The site on Ferredoxin III, a bacterial iron-sulfur protein, posed a problem of mixed chemistry: a binder had to cover aromatic and aliphatic side chains spread over strands and loops while accommodating a charged arginine beside them. The starting design was a helical minibinder of 64 residues. Nothing was tested at the bench, and all structures and binding effects described here were computed.

Target sequence: MTTFTVKLPGGADWTPQFVGQINEDKCIGCGRCFKVCGRDVLALVGINDEGQRIAVDPDDDEDEEYERKIMTIANRDNCIGCEACSRICPKKCYTHGSAQV

Starting binder sequence: SSSSSSKAADIVGLANAVAQVMKFIGKKDKDTAKDLAKVAVDVGGYDDIDDDDIDDIADIALKS

Here is the predicted structure of the unmutated complex.
């Protein structure tokens, strides 16, 4: 297996890091990652007191009752490897991984 | 840190890297090119690349 890597000017290697997993235990449902991504990679999910997962629109959920909200990965194929979600996350919930070629 | 190798050469090289990533992921649009250019600049530690330069990188990458 070979990791996909590109060469930058000056000789540095760039290995794009694509979204891997979100640590649900650390996530606070703040929505920052959703706002910076903008590619429909992520979806906010509410968890009610019965443990049911309900899709949530971050822009229109102000009156809904949930025990928690968490961010989930909905469309992994939309990820371009920018890591903006990882950088903005206040709880460091993200792992990322390289692609194999 | 002198400019003898010039920012223009760095822009072209960054554009080539971005183009390779766009080809790999199968997405070739301006927004993707700009976002990838920002990543490449950050990874490479280019502190003299501004938003106008990012736009140039993206445009060059899209032409390739």
């Amino acid at each position: 297996m070979t990791t996909f890597t590109v060469k930058l000017p000056g000789g540095a290697d760039w290995t794009p890091q694509f979204v891997g997993q979100i640590n649900e235990d650390k996530c606070i449902g703040c929505g920052r990652c959703f706002k910076v991504c903008g590619r429909d990679v992520l979806a906010l999910v509410g968890i009610n007191d019965e443990g049911q997962r309900i899709a949530v629109d971050p822009d229109d959920d102000e009156d809904e009752e949930y025990e928690r909200k968490i961010m989930t990965i909905a469309n992994r194929d939309n990820c371009i490897g920018c890591e903006a979600c990882s950088r903005i996350c206040p709880k460091k919930c993200y792992t990322h991984g390289s692609a194999q070629v | 840190s002198s400019s003898s190798s010039s920012k223009a050469a760095d822009i072209v090289g960054l554009a080539n890297a971005v183009a390779q990533v766009m080809k790999f992921i199968g997405k070739k649009d301006k927004d993707t090119a700009k976002d990838l250019a920002k990543v490449a600049v950050d990874v490479g530690g280019y502190d003299d690349i501004d938003d106008d330069d990012i736009d140039d990188i993206a445009d060059i990458a899209l032409k390739s």

The binder's first helix lay along the target's F4, V6, P9 and W14, while its second met L8, W14, I80 and C82 and formed a salt bridge from binder D35 to target R39. Each mutant was compared with the template, meaning the best design up to that point.

Consider Q20->L with V39->M, which tended to leave predicted binding alone. In the first helix, leucine rested on the target's V6 as glutamine had. In the second, methionine kept valine's contacts with target W14 and C82 and reached G81, while binder V21 lost target V6. The extra hydrophobic surface brought no net gain, and the starting design remained the template.

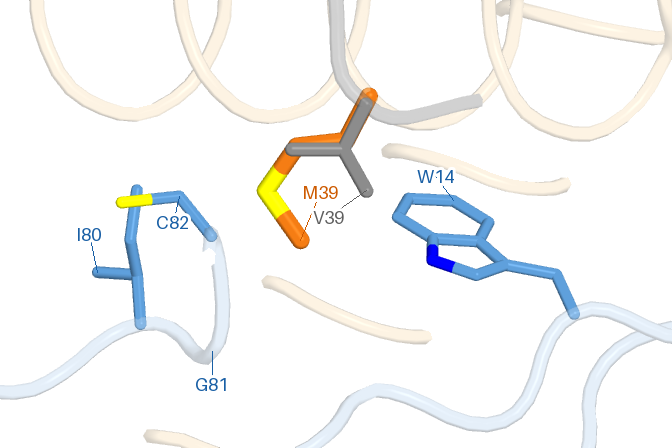
V39->M near target W14, I80, G81 and C82, with the old side chain in gray, the new one in orange and target residues in blue. Throughout, dashed lines are the polar contacts of just the one model drawn; a bond that most other predictions lack is treated as absent in the text.

Predicted binding after L14->Q and L36->I was worse than that of the template. Q14 in the first helix still met the target's P9, and I36 in the second still met W14 and I80. Nearby, however, binder A17 and V18 lost target W14, and V21 lost P16. A polar amide against proline or a β-branched residue in a helix could have been the cost, and both were discarded.

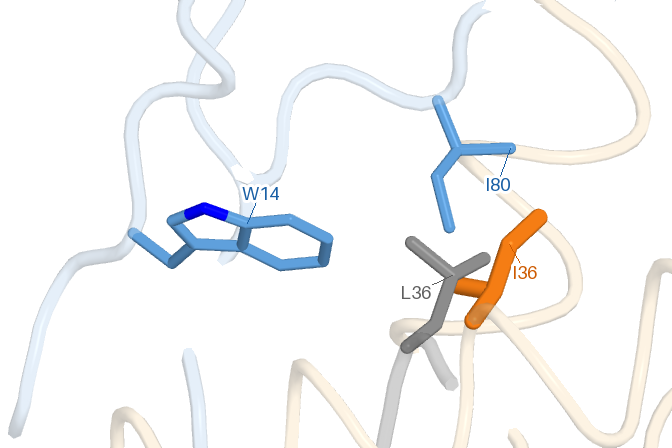
L36->I beside target W14 and I80.

Note on D31->L: modelled binding stayed put. The aspartate, in the second helix, had hydrogen-bonded through its backbone to the target's R39, which the leucine only grazed. That bond seemed dispensable, but the mutation was not adopted.

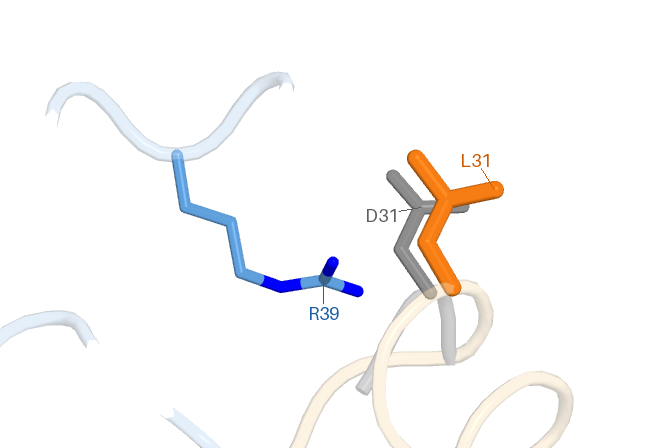
D31->L beside target R39.

Against this target, the F24->L mutant was predicted to be as good a binder as the template. Phenylalanine in the first helix had covered the target's F4, A99 and V101; leucine kept F4 and A99 and traded V101 for F18. An aliphatic side chain apparently could stand in for the ring, and the template was unchanged.

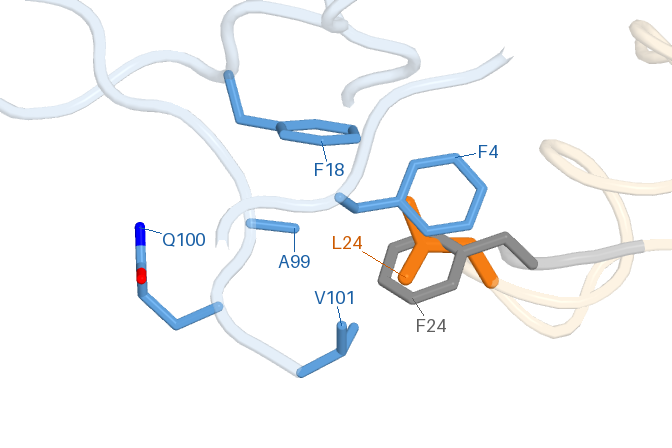
F24->L among target F4, F18, A99 and V101.

For the A40->L mutant, predicted affinity rose relative to the template. Alanine in the second helix had touched only the target's W14, whereas leucine reached both W14 and L8, probably filling hydrophobic space that a methyl group left open. The first helix also adjusted, with binder A17 moving from target W14 to V6 and V18 leaving W14. This mutant became the template.

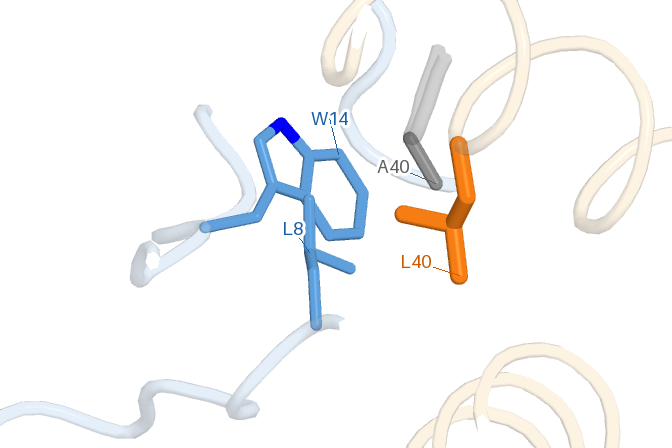
A40->L beside target L8 and W14.

Consider F24->V, which tended to worsen predicted binding. The shorter side chain retained the target's F4 but gave up A99 and V101. Binder Q20 picked up target F4, and the second helix gained contacts with L8 and W14, yet these apparently did not make up for the lost coverage in this background. The template kept F24.

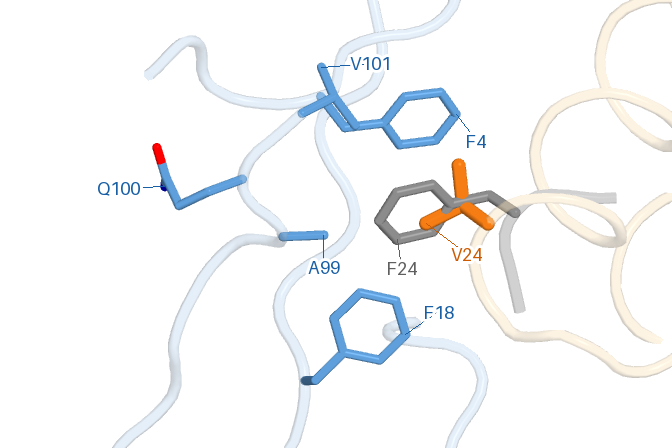
F24->V among target F4, F18, A99 and V101.

Computed binding after L36->Y and L40->I was worse than that of the template. Tyrosine kept the target's I80, added W14 and hydrogen-bonded to the I80 backbone, while isoleucine met L8 and W14 as leucine had. In the first helix, binder A17 lost target V6 and V21 lost W14. The reshaped second helix may have crowded its neighbor, although neither mutation could be blamed individually. Both were dropped.

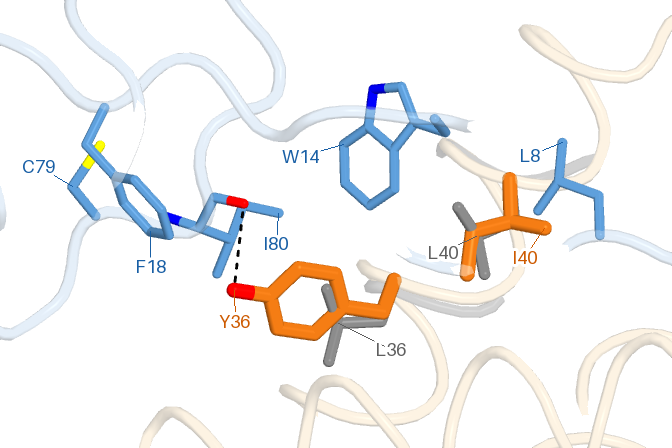
L36->Y and L40->I near target L8, W14, F18 and I80.

Note on K30->R with I49->F: predicted binding went up. Neither position, one in the second helix and the other in the following loop, held a steady contact with the target before or after. The contacts therefore offered no explanation, though an effect on the binder's own fold was possible. Both mutations entered the template.

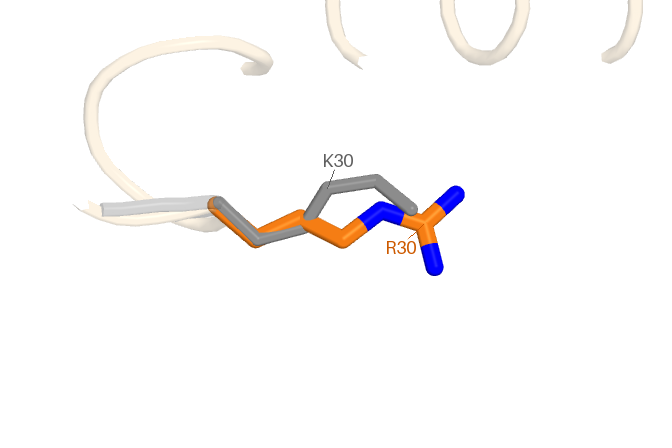
K30->R, with no target residue close enough to be drawn.

The mutant combining D10->E, A17->N and F24->W was predicted to be a far worse binder than the template. All three lay in the first helix. E10 scarcely reached the target's P9, where aspartate had packed; N17 kept V6 and hydrogen-bonded to the K7 backbone; and W24 covered F4, F18, A99 and V101, as phenylalanine did in this template. Binder Q20 and V21 both lost target V6, and Y46 lost a hydrogen bond to the P9 backbone. The larger side chains may together have displaced the helix, and none was retained.

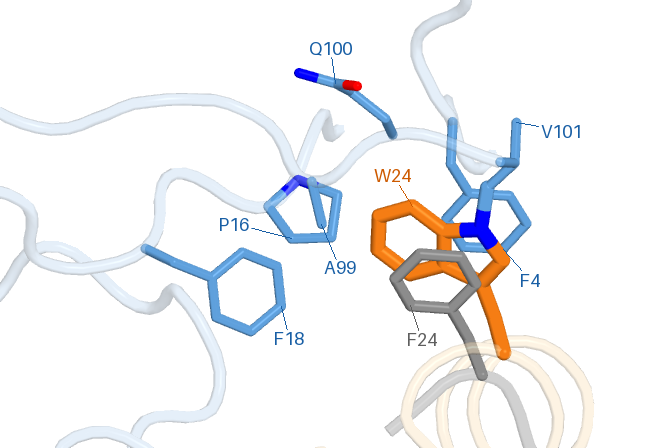
F24->W among target F4, P16, F18, A99 and V101.

For the R30->K and L40->A mutant, predicted affinity fell relative to the template. Position 30 still had no steady partner, while alanine lost the target's L8 and kept only W14. Binder A17 and V18 returned to target W14, as in the starting design. This agreed with the earlier gain from leucine alone, although the lysine may also have contributed. R30 and L40 stayed.

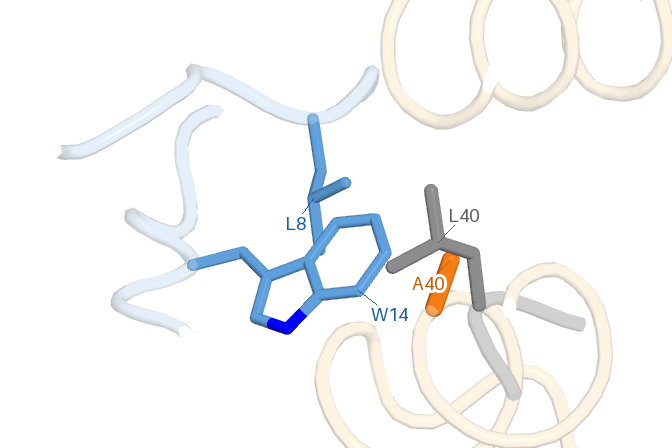
L40->A beside target L8 and W14.

Consider S3->K, F24->V and K28->N, which together tended to improve predicted binding. Loop positions 3 and 28 had no steady target contacts in either form. Valine again kept only the target's F4, giving up F18, A99 and V101, while binder Q20 gained F4 and K27 lost its hydrogen bond to target N78. The contacts did not explain the gain. Since F24->V alone had hurt an earlier template, its effect may have depended on context or been outweighed by the loop mutations. All three were carried forward.

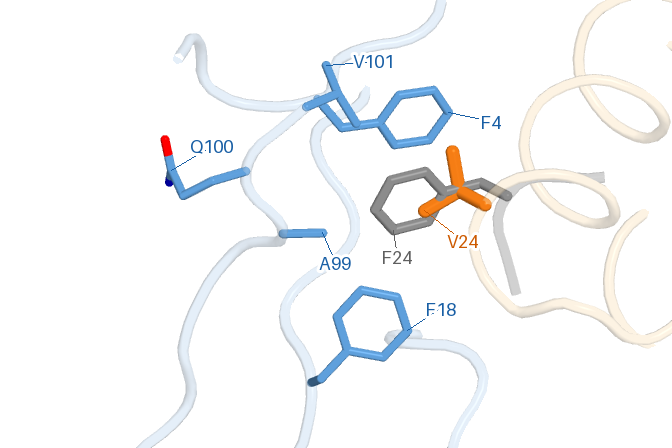
F24->V shown with target F4, F18, A99 and V101.

Predicted binding after D55->E was on par with that of the template. This third-helix position made no lasting target contact with either acid, and the mutation preserved its charge. The template kept D55.

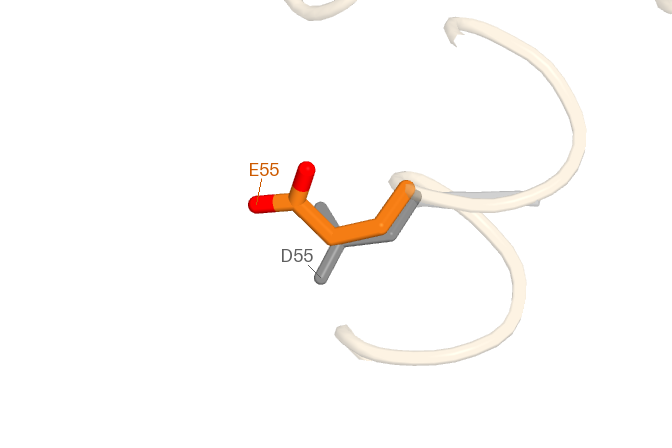
D55->E, with no target residue near enough to be shown.

Note on V24->I with L40->H: modelled binding stayed put. Isoleucine, like valine, touched only the target's F4, and histidine spanned L8 and W14 as leucine had, though binder V21 lost target V6. Reaching both residues may thus have been possible without a purely aliphatic side chain. Neither mutation was taken up.

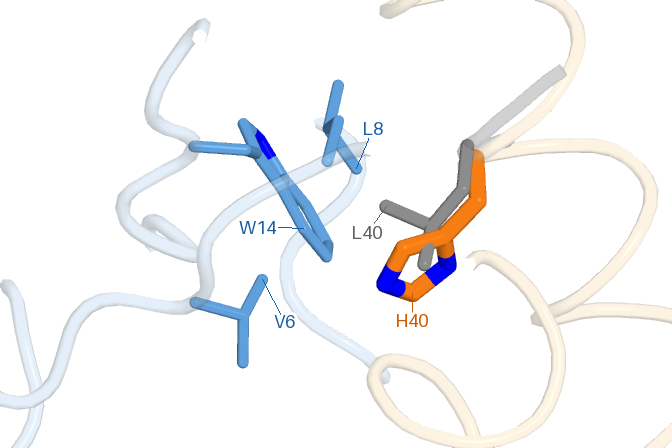
L40->H near target V6, L8 and W14.

The A17->E and L40->Y mutant was predicted to bind the target far worse than the template. Alanine had sat against the target's V6, and leucine against L8 and W14, but the mutant could not be placed reliably, so its contacts were unknown. A charge against a hydrophobic strand, an oversized ring, or both could have disrupted the fit. The pair was discarded.

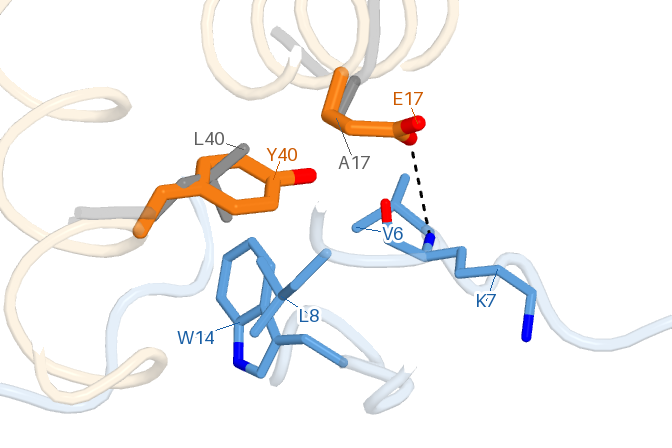
L40->Y and A17->E with target V6, K7, L8 and W14.

For the S1->K, D31->H and G44->A mutant, expected affinity stayed level with the template. The N-terminal residue still had no steady partner. In the second helix, position 31 only brushed the target's R39 and position 44 only brushed L8, both before and after. Binder Y46 lost its packing against target P9 without evident cost, and the template stood.

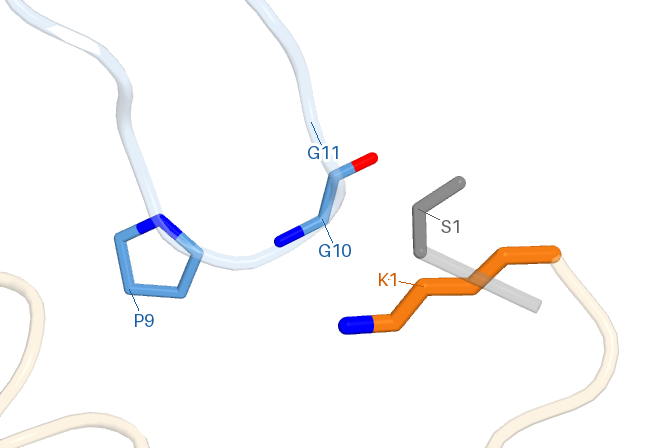
S1->K with target P9, G10 and G11.

Consider K27->R with G44->L, which tended to leave predicted binding alone. The loop lysine had skimmed the target's R39, D77 and N78, whereas arginine brought its positive charge close to R39. Leucine packed against target L8 and P9, where glycine had hardly reached L8, but binder Y46 lost its packing on P9. Repulsion and added packing may have cancelled, or both may have mattered little. Neither mutation was kept.

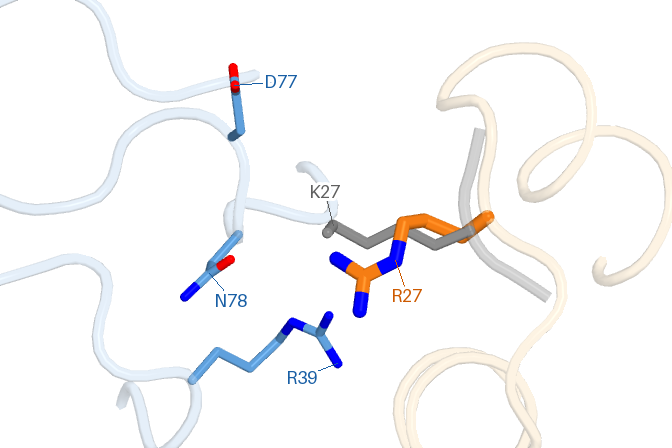
K27->R near target R39, D77 and N78.

The best design overall carried S3->K, F24->V, K28->N, K30->R, A40->L and I49->F. It was predicted to bind far better than the starting design, and its interface was modelled with confidence.

Final binder sequence: SSKSSSKAADIVGLANAVAQVMKVIGKNDRDTAKDLAKVLVDVGGYDDFDDDDIDDIADIALKS

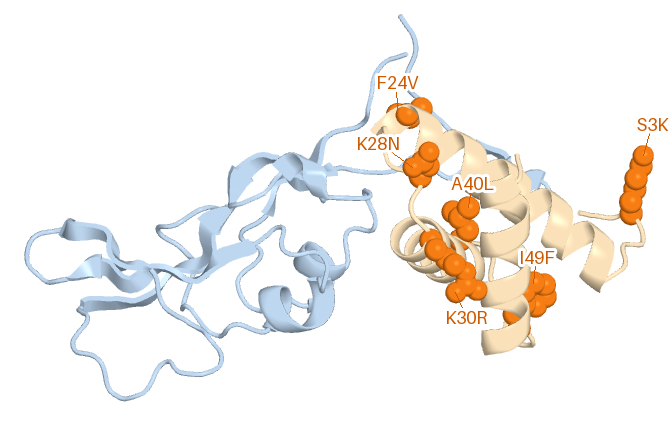
The final complex, with the target in pale blue, the binder in pale orange and side chains that differ from the start as orange spheres.

The predictions favored a largely hydrophobic face over the target's V6, L8 and W14. The clearest preference was at binder position 40, where leucine bridged target L8 and W14 and outperformed alanine; histidine was tolerated in a double mutant. Around it, binder V21, V39 and V43 covered target W14, L36 met I80, I25 met F18, and A17 and Q20 lay on V6. Position 24 faced target F4 with a hydrophobic side chain whose best size seemed to depend on the rest of the design. At the margins, binder D10, L14 and Y46 met target P9, with Y46 also hydrogen-bonding to the G10 backbone, while the hydroxyl-bearing T32 and acidic D35 paired with target R39.

The predictions argued for caution with larger polar or charged residues at binder position 17, tryptophan at 24, tyrosine at 36 or 40, isoleucine at 36 and glutamine at 14, although each appeared only alongside other mutations. Added hydrogen bonds to the target's backbone did not rescue the mutants that made them, and the favored designs kept a small A17 and a medium-sized L40 against the target's strands.